# Side-chain swaps in a minibinder for a cyanobacterial response regulator

The target is a response regulator receiver protein from Cyanophyceae.

Target sequence: MDISVKPEPSLSRFSILLAEDNPVNQKVAMRVLKHLGYEADIVGNGQEAIAAIEDKAYDLILMDIQMPEMDGIQATKHIRDRENASQLPPIAIVAMTANATDDDQNICRDAGMSDYISKPIQIDKLKNILQRYESMKTKK

Starting binder sequence: MSEEELISYAIFYLYRNIDNPEDAELLQLLLELDDRAESNEEGRRALRRLIRKILRKIIRRRRQ

Modelled complex:
């Protein structure tokens, strides 16, 4: 890896929402995102994620599956219903899950998740996902 | 490697090993000190000491 070559800073043209209730996981994810050159807004549950997307346009949501009050599956279904009802383009929603069993992946896919990563977060996998979705945005 | 890169590296290493109770405790302490270091020099010195301790631990584990 060539760490001596820095990309020109992109001041948040790629807007990320992090939905995570655990304070340690929040801080780690924000540090990983900063290391990769991204910024994100943070919410602590699915209801707050729904409220946040009504208030600001996001390109990608990092959505923890297990959160109190409203989990990431329920939040994703609500977001997809709103997008369909309003004919909005779908937001990229990347599930964060402690268990990546086939059943968990199917549940995420059926809810409308775009992708998934396991916890603890693997920096290279998150980098690849973010770069892929960022590339898709700029080529449109 | 800059100080910010060393902090990030230490955080990421400990997080990957979060099932290890010692590493989980070190991660929590590192995150607390990282927050405080932005506001005072004493916190920044404590953070640097902790980073060096963690880096030495990583080096020892790689040799085993």
């Amino acid at each position: 890896m060539d760490i001596s070559v820095k990309p020109e800073p992109s001041l948040s043209r790629f807007s990320i929402l992090l939905a995570e209730d655990n304070p340690v996981n929040q801080k780690v994810a924000m540090r990983v995102l900063k290391h990769l050159g991204y910024e994100a807004d943070i919410v602590g549950n699915g209801q707050e994620a729904i409220a946040a997307i009504e208030d600001k346009a996001y390109d990608l949501i990092l959505m923890d599956i297990q959160m109190p009050e409203m989990d990431g599956i329920q939040a994703t279904k609500h977001i997809r219903d709103r997008e369909n009802a309003s004919q909005l383009p779908p937001i990229a929603i990347v599930a964060m899950t402690a268990n990546a069993t086939d059943d968990d992946q199917n549940i995420c896919r059926d809810a409308g998740m775009s992708d998934y990563i396991s916890k603890p977060i693997q920096i290279d996998k998150l980098k690849n996902i973010l770069q892929r979705y960022e590339s898709m945005k700029t080529k449109k | 490697m800059s100080e910010e890169e060393l902090i990030s590296y230490a955080i990421f290493y400990l997080y990957r090993n979060i099932d290890n109770p010692e590493d989980a405790e070190l991660l929590q302490l590192l995150l607390e000190l990282d927050d405080r270091a932005e506001s005072n020099e004493e916190g920044r010195r404590a953070l640097r000491r902790l980073i060096r301790k963690i880096l030495r631990k990583i080096i020892r584990r790689r040799r085993q």

All structures and binding outcomes here are computer predictions rather than measurements.

## 1. F12Y/D34S

The first candidate, F12Y/D34S, came out behind the starting design in the prediction. Originally, F12 on the binder's first helix lay against target V32, H35 and I123, while D34 on the second helix formed a salt bridge with target R31. The candidate could not be placed reliably on the target. A hydroxyl in a largely nonpolar patch and the loss of a charge pair were both plausible costs. The starting design remained the reference.

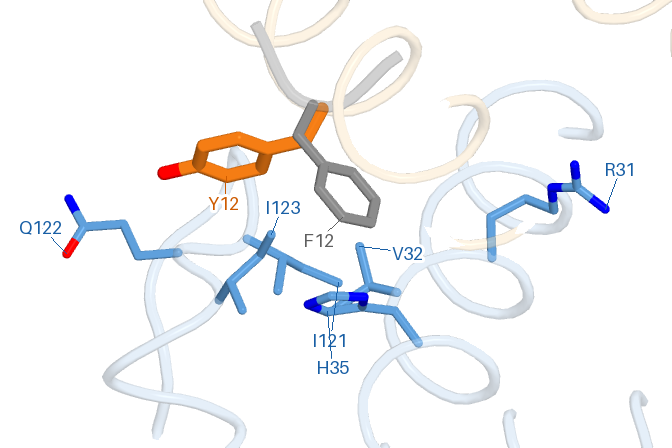
F12Y near target R31, V32, H35 and I123, with the old side chain in gray, the new one in orange and target residues in blue. Throughout, dashed lines are the polar contacts of just the one model drawn; the description keeps to bonds found in a majority of the models.

## 2. L29E

L29E left predicted binding about the same. Neither side chain at this second-helix position kept in touch with the target. Elsewhere, binder Y15 traded its hydrogen bond with target N25 for one with the I121 backbone, binder I18 met target P120, and binder I7 left target R31. These shifts had little net effect, and the swap was dropped.

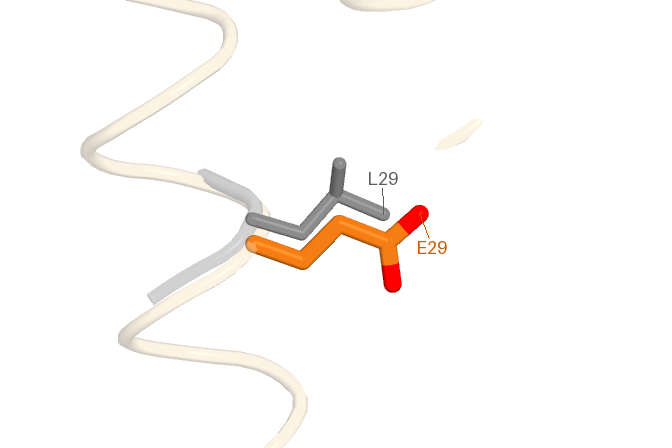
L29E, with no target residue close enough to be drawn.

## 3. R16H

With R16H, the candidate drew level with the reference in the prediction. The arginine, on the first helix, had no lasting partner on the target. Histidine rested against target P120 and hydrogen-bonded to the backbone of I121. A compact polar ring seemed suited to that loop, but the added contacts brought no clear advantage, so the reference stood.

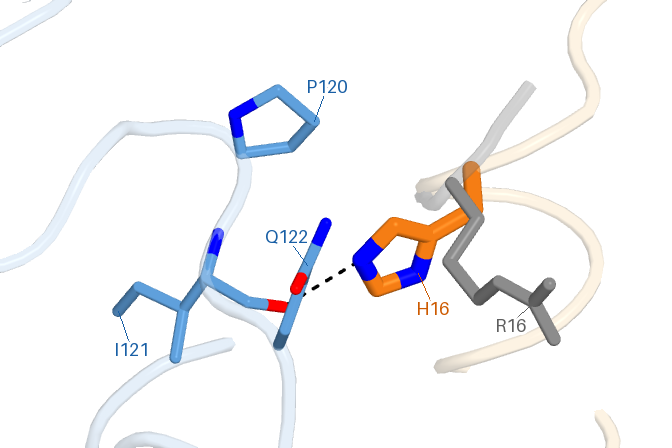
R16H beside target P120, I121 and Q122.

## 4. F12Y/Y15F

F12Y/Y15F was expected to be a weaker binder. Y15, on the first helix, had set its ring against target V28 and P120 and hydrogen-bonded to N25. The swaps removed the hydroxyl available for that bond and added one at position 12, by target V32 and I123. No dependable binding arrangement emerged, and the candidate was set aside. Both candidates containing F12Y had fallen behind, though each carried a second swap that could have been responsible.

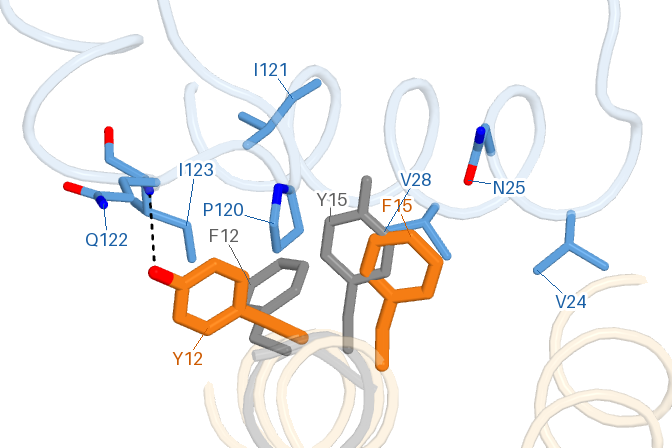
F12Y/Y15F with target V24, N25, V28, P120 and I123 among the surrounding residues.

## 5. F12M/N40S

The prediction for F12M/N40S was essentially unchanged. Methionine preserved the phenylalanine's contacts with target V32 and I123 but not with H35, while binder position 40, in a loop, stayed out of the interface. This suggested that a flexible nonpolar chain could stand in for the ring at position 12. Neither swap was retained here.

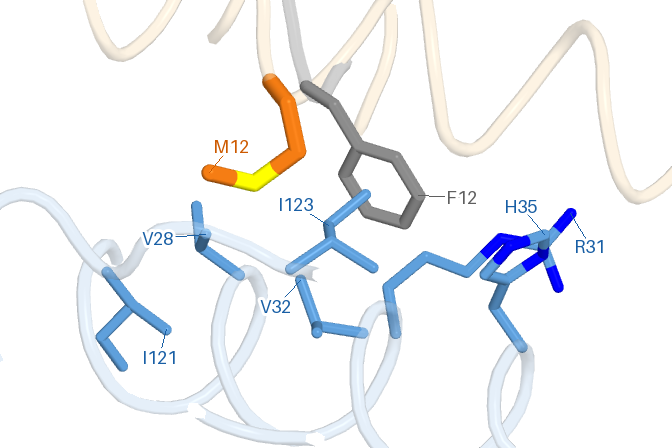
F12M facing target V28, V32, H35 and I123.

## 6. E25R

E25R was predicted to bind about as tightly as the reference. Neither glutamate nor arginine engaged the target consistently from this spot on the second helix, which probably explained why even a charge reversal mattered so little. The glutamate stayed.

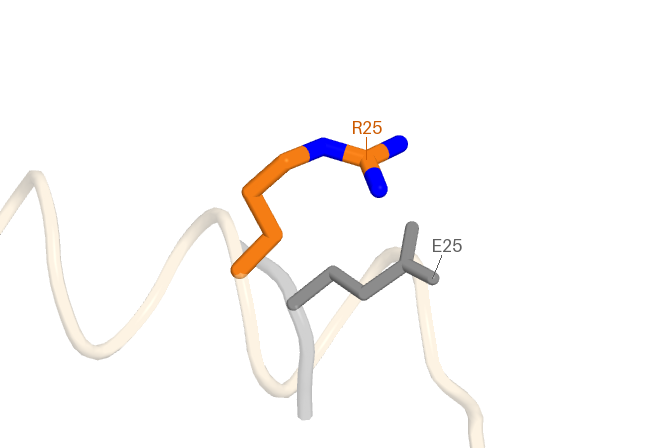
E25R, with no target residue within drawing range.

## 7. S8I

S8I came out far ahead in the prediction. Serine, on the first helix, had hydrogen-bonded to target R31, whereas isoleucine nestled against both R31 and H35. Arginine has a stretch of hydrocarbon below its charged tip and histidine has a flat face, so covering these surfaces was probably worth more than the serine's bond.

Binder E4 also gained a hydrogen bond and close contact with target H35, and binder D34 settled against target R31. Binder I7 lost touch with that arginine, and the salt bridge from binder D35 to target K27 disappeared. The S8I design became the reference.

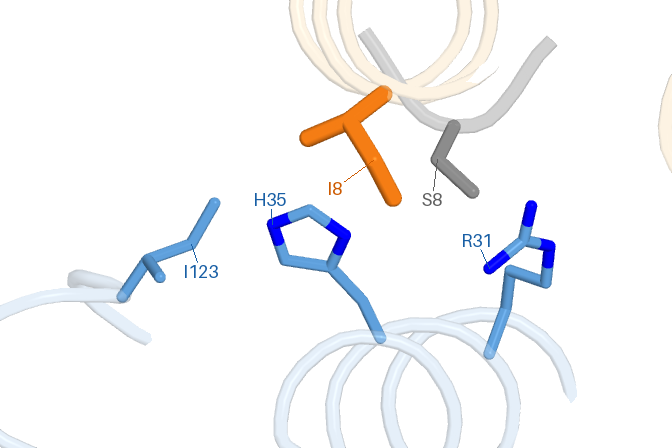
S8I next to target R31, H35 and I123.

## 8. I18T/Q28D

I18T/Q28D finished even with the new reference in the prediction. Binder I18, in the loop after the first helix, had only grazed target V24, and threonine made no persistent contact. On the second helix, binder Q28 had brushed target V24 and K27, while aspartate brushed V24 alone, forming no salt bridge with the lysine. Such marginal contacts apparently counted for little, and neither swap was kept.

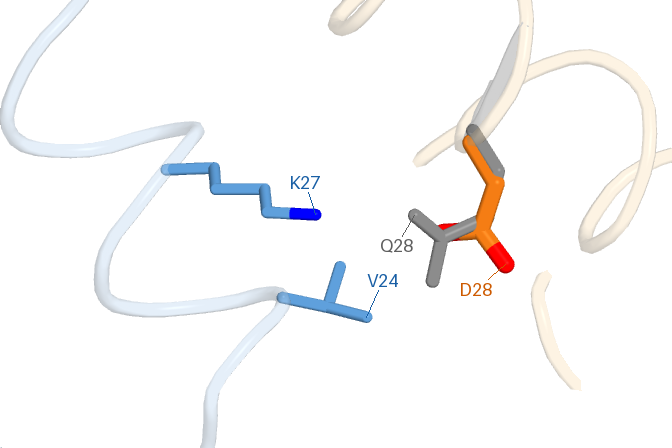
Q28D near target V24 and K27.

## 9. L31M

L31M was predicted to bind much more weakly. Both leucine and methionine lay against target K27 from the second helix, so that contact did not explain the drop. Elsewhere, binder E4 lost its hydrogen bond to target H35 and binder F12 lost contact with target V32, although the bridge from binder D35 to target K27 returned. The branched leucine may have helped seat the helices in a way the more flexible methionine could not. Leucine was retained.

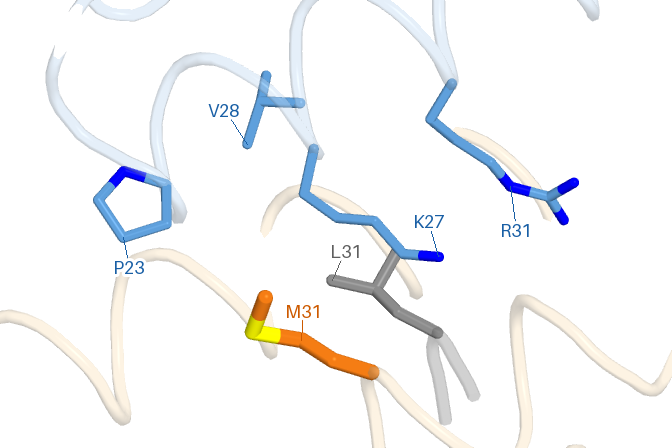
L31M among target P23, K27, V28 and R31.

## 10. I8T/I11M

The candidate with I8T/I11M fell far behind in the prediction. On the reference's first helix, I8 covered target R31 and H35, and I11 leaned on target V28 and R31. With both replaced, the binder's placement became uncertain. Threonine offered less nonpolar surface, and methionine lacked isoleucine's compact branching. Either could have loosened the fit around target R31, and both isoleucines stayed.

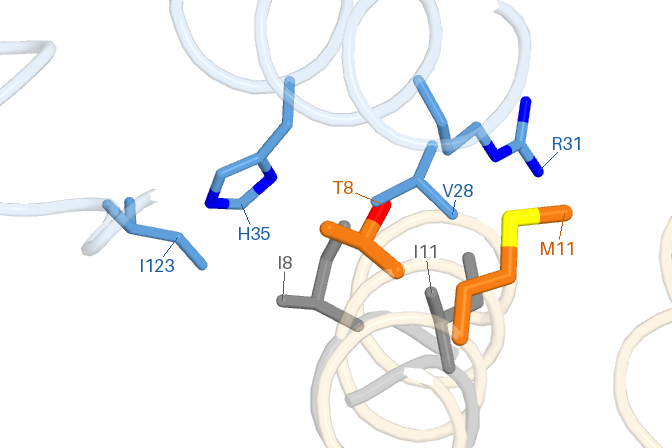
I8T/I11M alongside target V28, R31, H35 and I123.

## 11. I8R/Y15E

I8R/Y15E was expected to be a far weaker binder, and it was discarded. Arginine replaced the isoleucine beside target R31 and H35, potentially bringing like charges together. Glutamate removed the ring that covered target V28 and P120, along with the hydroxyl that could reach N25. Both swaps put charge where nonpolar contact had been, but with no trustworthy model of the complex, their separate costs were unclear.

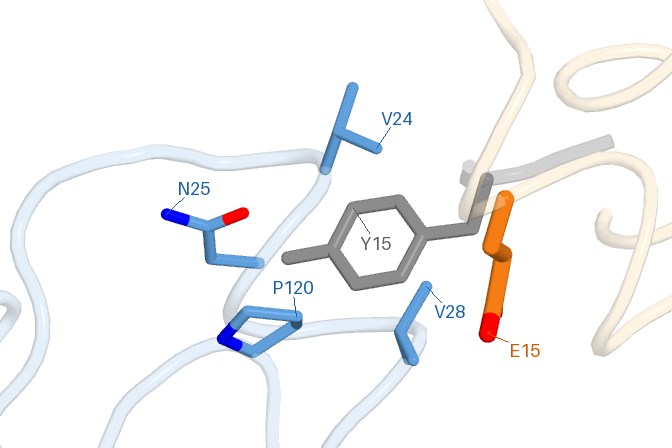
Y15E near target V24, N25, V28 and P120, with the candidate overlaid on the earlier design's pose.

## 12. R16H

R16H, now on the S8I background, made no appreciable difference to predicted binding. Histidine again reached target P120, where arginine had made no sustained contact, but this time it formed no hydrogen bond to the I121 backbone. Touching the proline was apparently not enough, and the reference was unchanged.

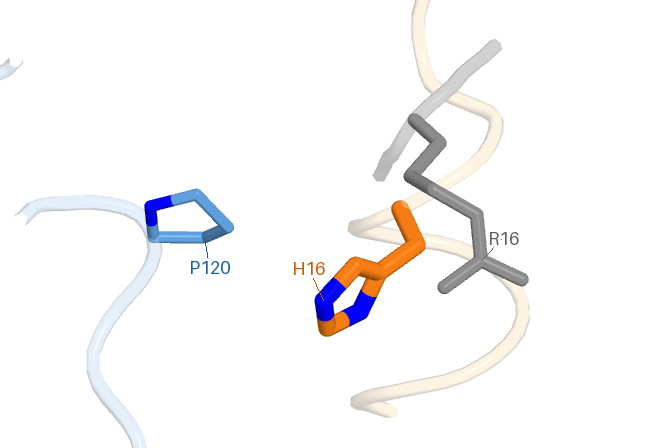
R16H beside target P120.

## 13. Y15F/D34W

Y15F/D34W landed well behind the reference in the prediction and was not kept. Phenylalanine preserved a ring for target V28 and P120 but could not hydrogen-bond to N25. Tryptophan replaced the aspartate that had lain against target R31 and paired with its charge, adding considerable bulk. The candidate had no well-defined position on the target, and either lost polar interaction, or crowding, could have been the cause.

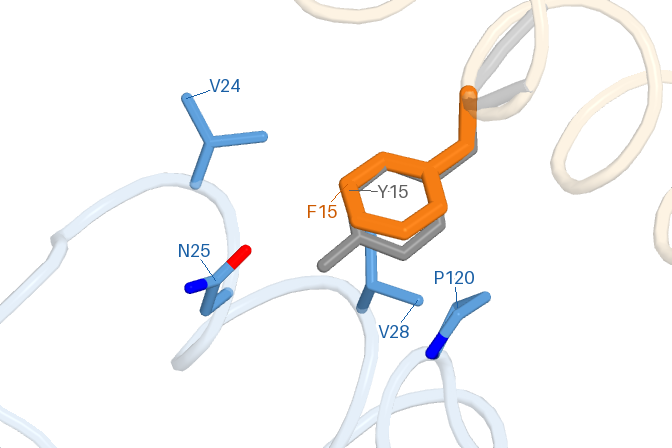
Y15F near target V24, N25, V28 and P120, with the candidate superimposed on the earlier design's pose.

## 14. Q28K

For Q28K, expected binding strength hardly moved. Lysine made fuller contact with target V24, presumably through its hydrocarbon chain, where glutamine had only skimmed V24 and K27. Binder position 28 had now accepted either charge with little consequence, as might be expected at the rim of an interface. Glutamine remained.

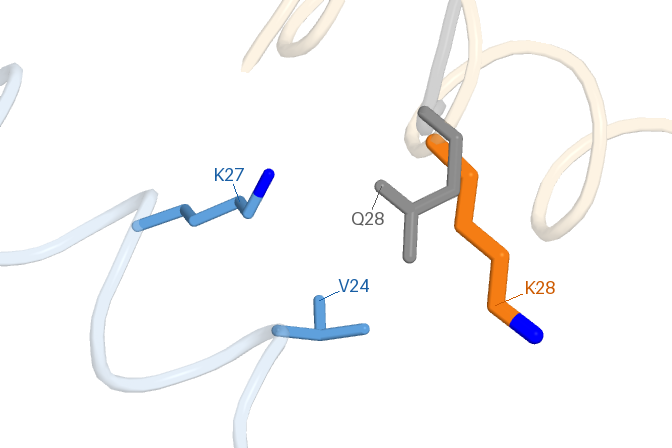
Q28K next to target V24 and K27.

## 15. F12M/R16H

F12M/R16H was predicted to bind more tightly than the reference. Where phenylalanine had pressed against target V32 and I123, methionine lightly touched V28, V32, I121 and I123. Histidine, replacing the unengaged arginine, met target P120 and hydrogen-bonded to the I121 backbone. Binder L27 also came into contact with target V28.

R16H alone had been neutral twice, and F12M had been neutral alongside N40S, so the gain seemed to depend on the combination. The two positions lie one helical turn apart, and the more pliable methionine may have let histidine settle against the loop. Both swaps joined S8I in the new reference.

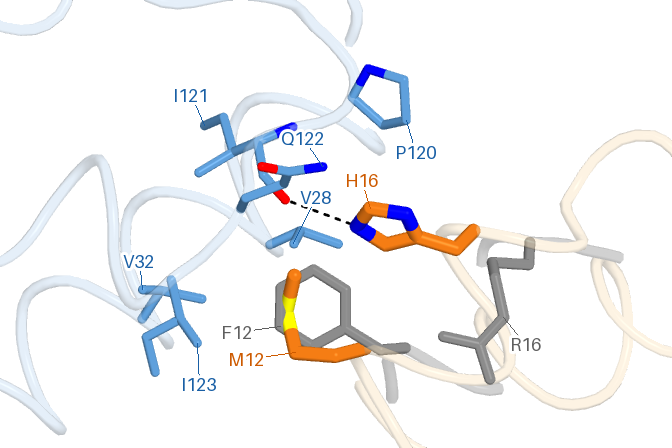
F12M/R16H with target V28, V32, P120, I121, Q122 and I123.

## 16. I18N/D34A

I18N/D34A came out behind in the prediction. Asparagine gave up the faint contact between binder I18 and target V24. Alanine lost the aspartate's salt bridge and side-chain contact with target R31, leaving a backbone hydrogen bond. Binder E4 also lost its hold on target R31 and H35. New bridges from binder D35 to target K27 and R31, and contact between binder L27 and target V24, did not compensate.

D34A seemed the likelier cause, since position 18 had tolerated threonine, but neither swap was tested alone. Both were dropped.

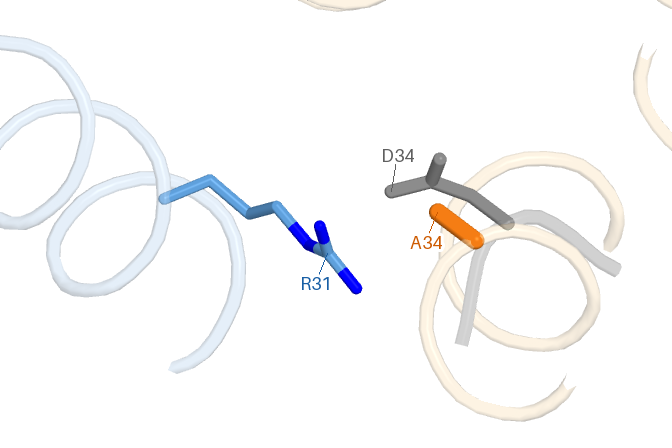
D34A beside target R31.

## 17. Q28T

Q28T was expected to bind about as well as the reference and was not adopted. In this background binder Q28 rested on target V24, and the shorter threonine no longer held that contact. Losing it at so little cost again suggested a peripheral role.

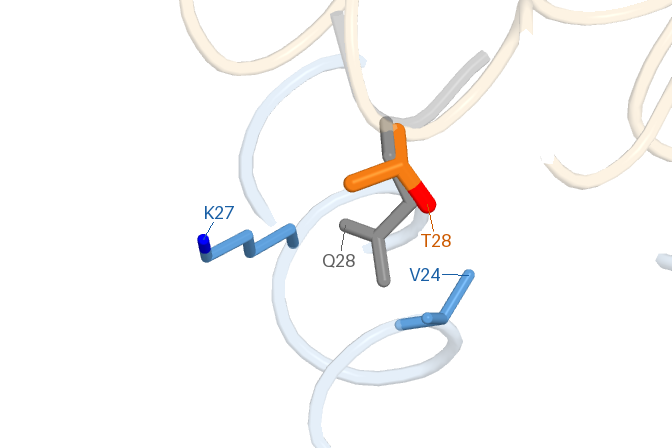
Q28T near target V24 and K27.

## What the predictions favor

The best design was S8I/F12M/R16H. It came out far ahead of the start in the prediction, with a confidently modelled interface.

Final binder sequence: MSEEELIIYAIMYLYHNIDNPEDAELLQLLLELDDRAESNEEGRRALRRLIRKILRKIIRRRRQ

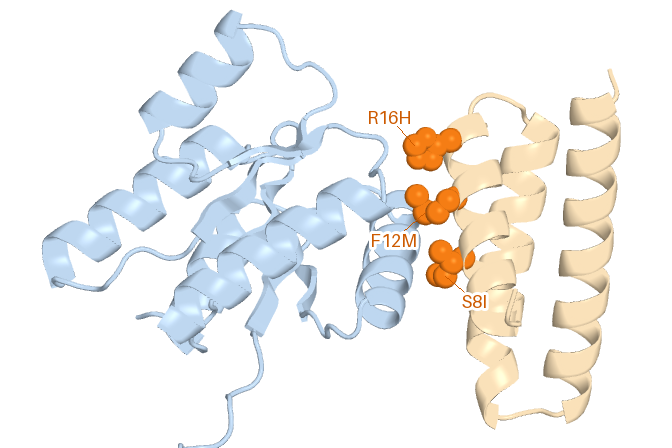
The final complex, with the target in pale blue, the binder in pale orange and the side chains changed from the start as orange spheres.

The predictions favored a binder that gave target R31 and H35 both nonpolar cover and acidic neighbors. Isoleucine at binder position 8 supplied the cover and the clearest gain. Binder E4 and D34 paired with target R31, with E4 also bonding to H35, while binder E38 bridged to target K34.

Around target V28, the preferred design placed nonpolar side chains: binder I11, L27, L31 and the ring of Y15. That tyrosine also reached target N25 and P120. Methionine at binder position 12 and histidine at 16 were favored together, the first lightly touching the patch around target V32 and I123, the second engaging P120 and the I121 backbone.

The clearest swap to avoid was L31M, which alone greatly weakened predicted binding. Candidates with threonine or arginine at binder position 8, tyrosine at 12, or replacements for I11, Y15 or D34 also fell behind, though always as double swaps. The substitutions tried at binder positions 25, 28, 29 and 40 made little predicted difference. Extra salt bridges were no guide by themselves: the one from binder D35 to target K27 vanished with the largest gain and returned in candidates predicted to bind more weakly.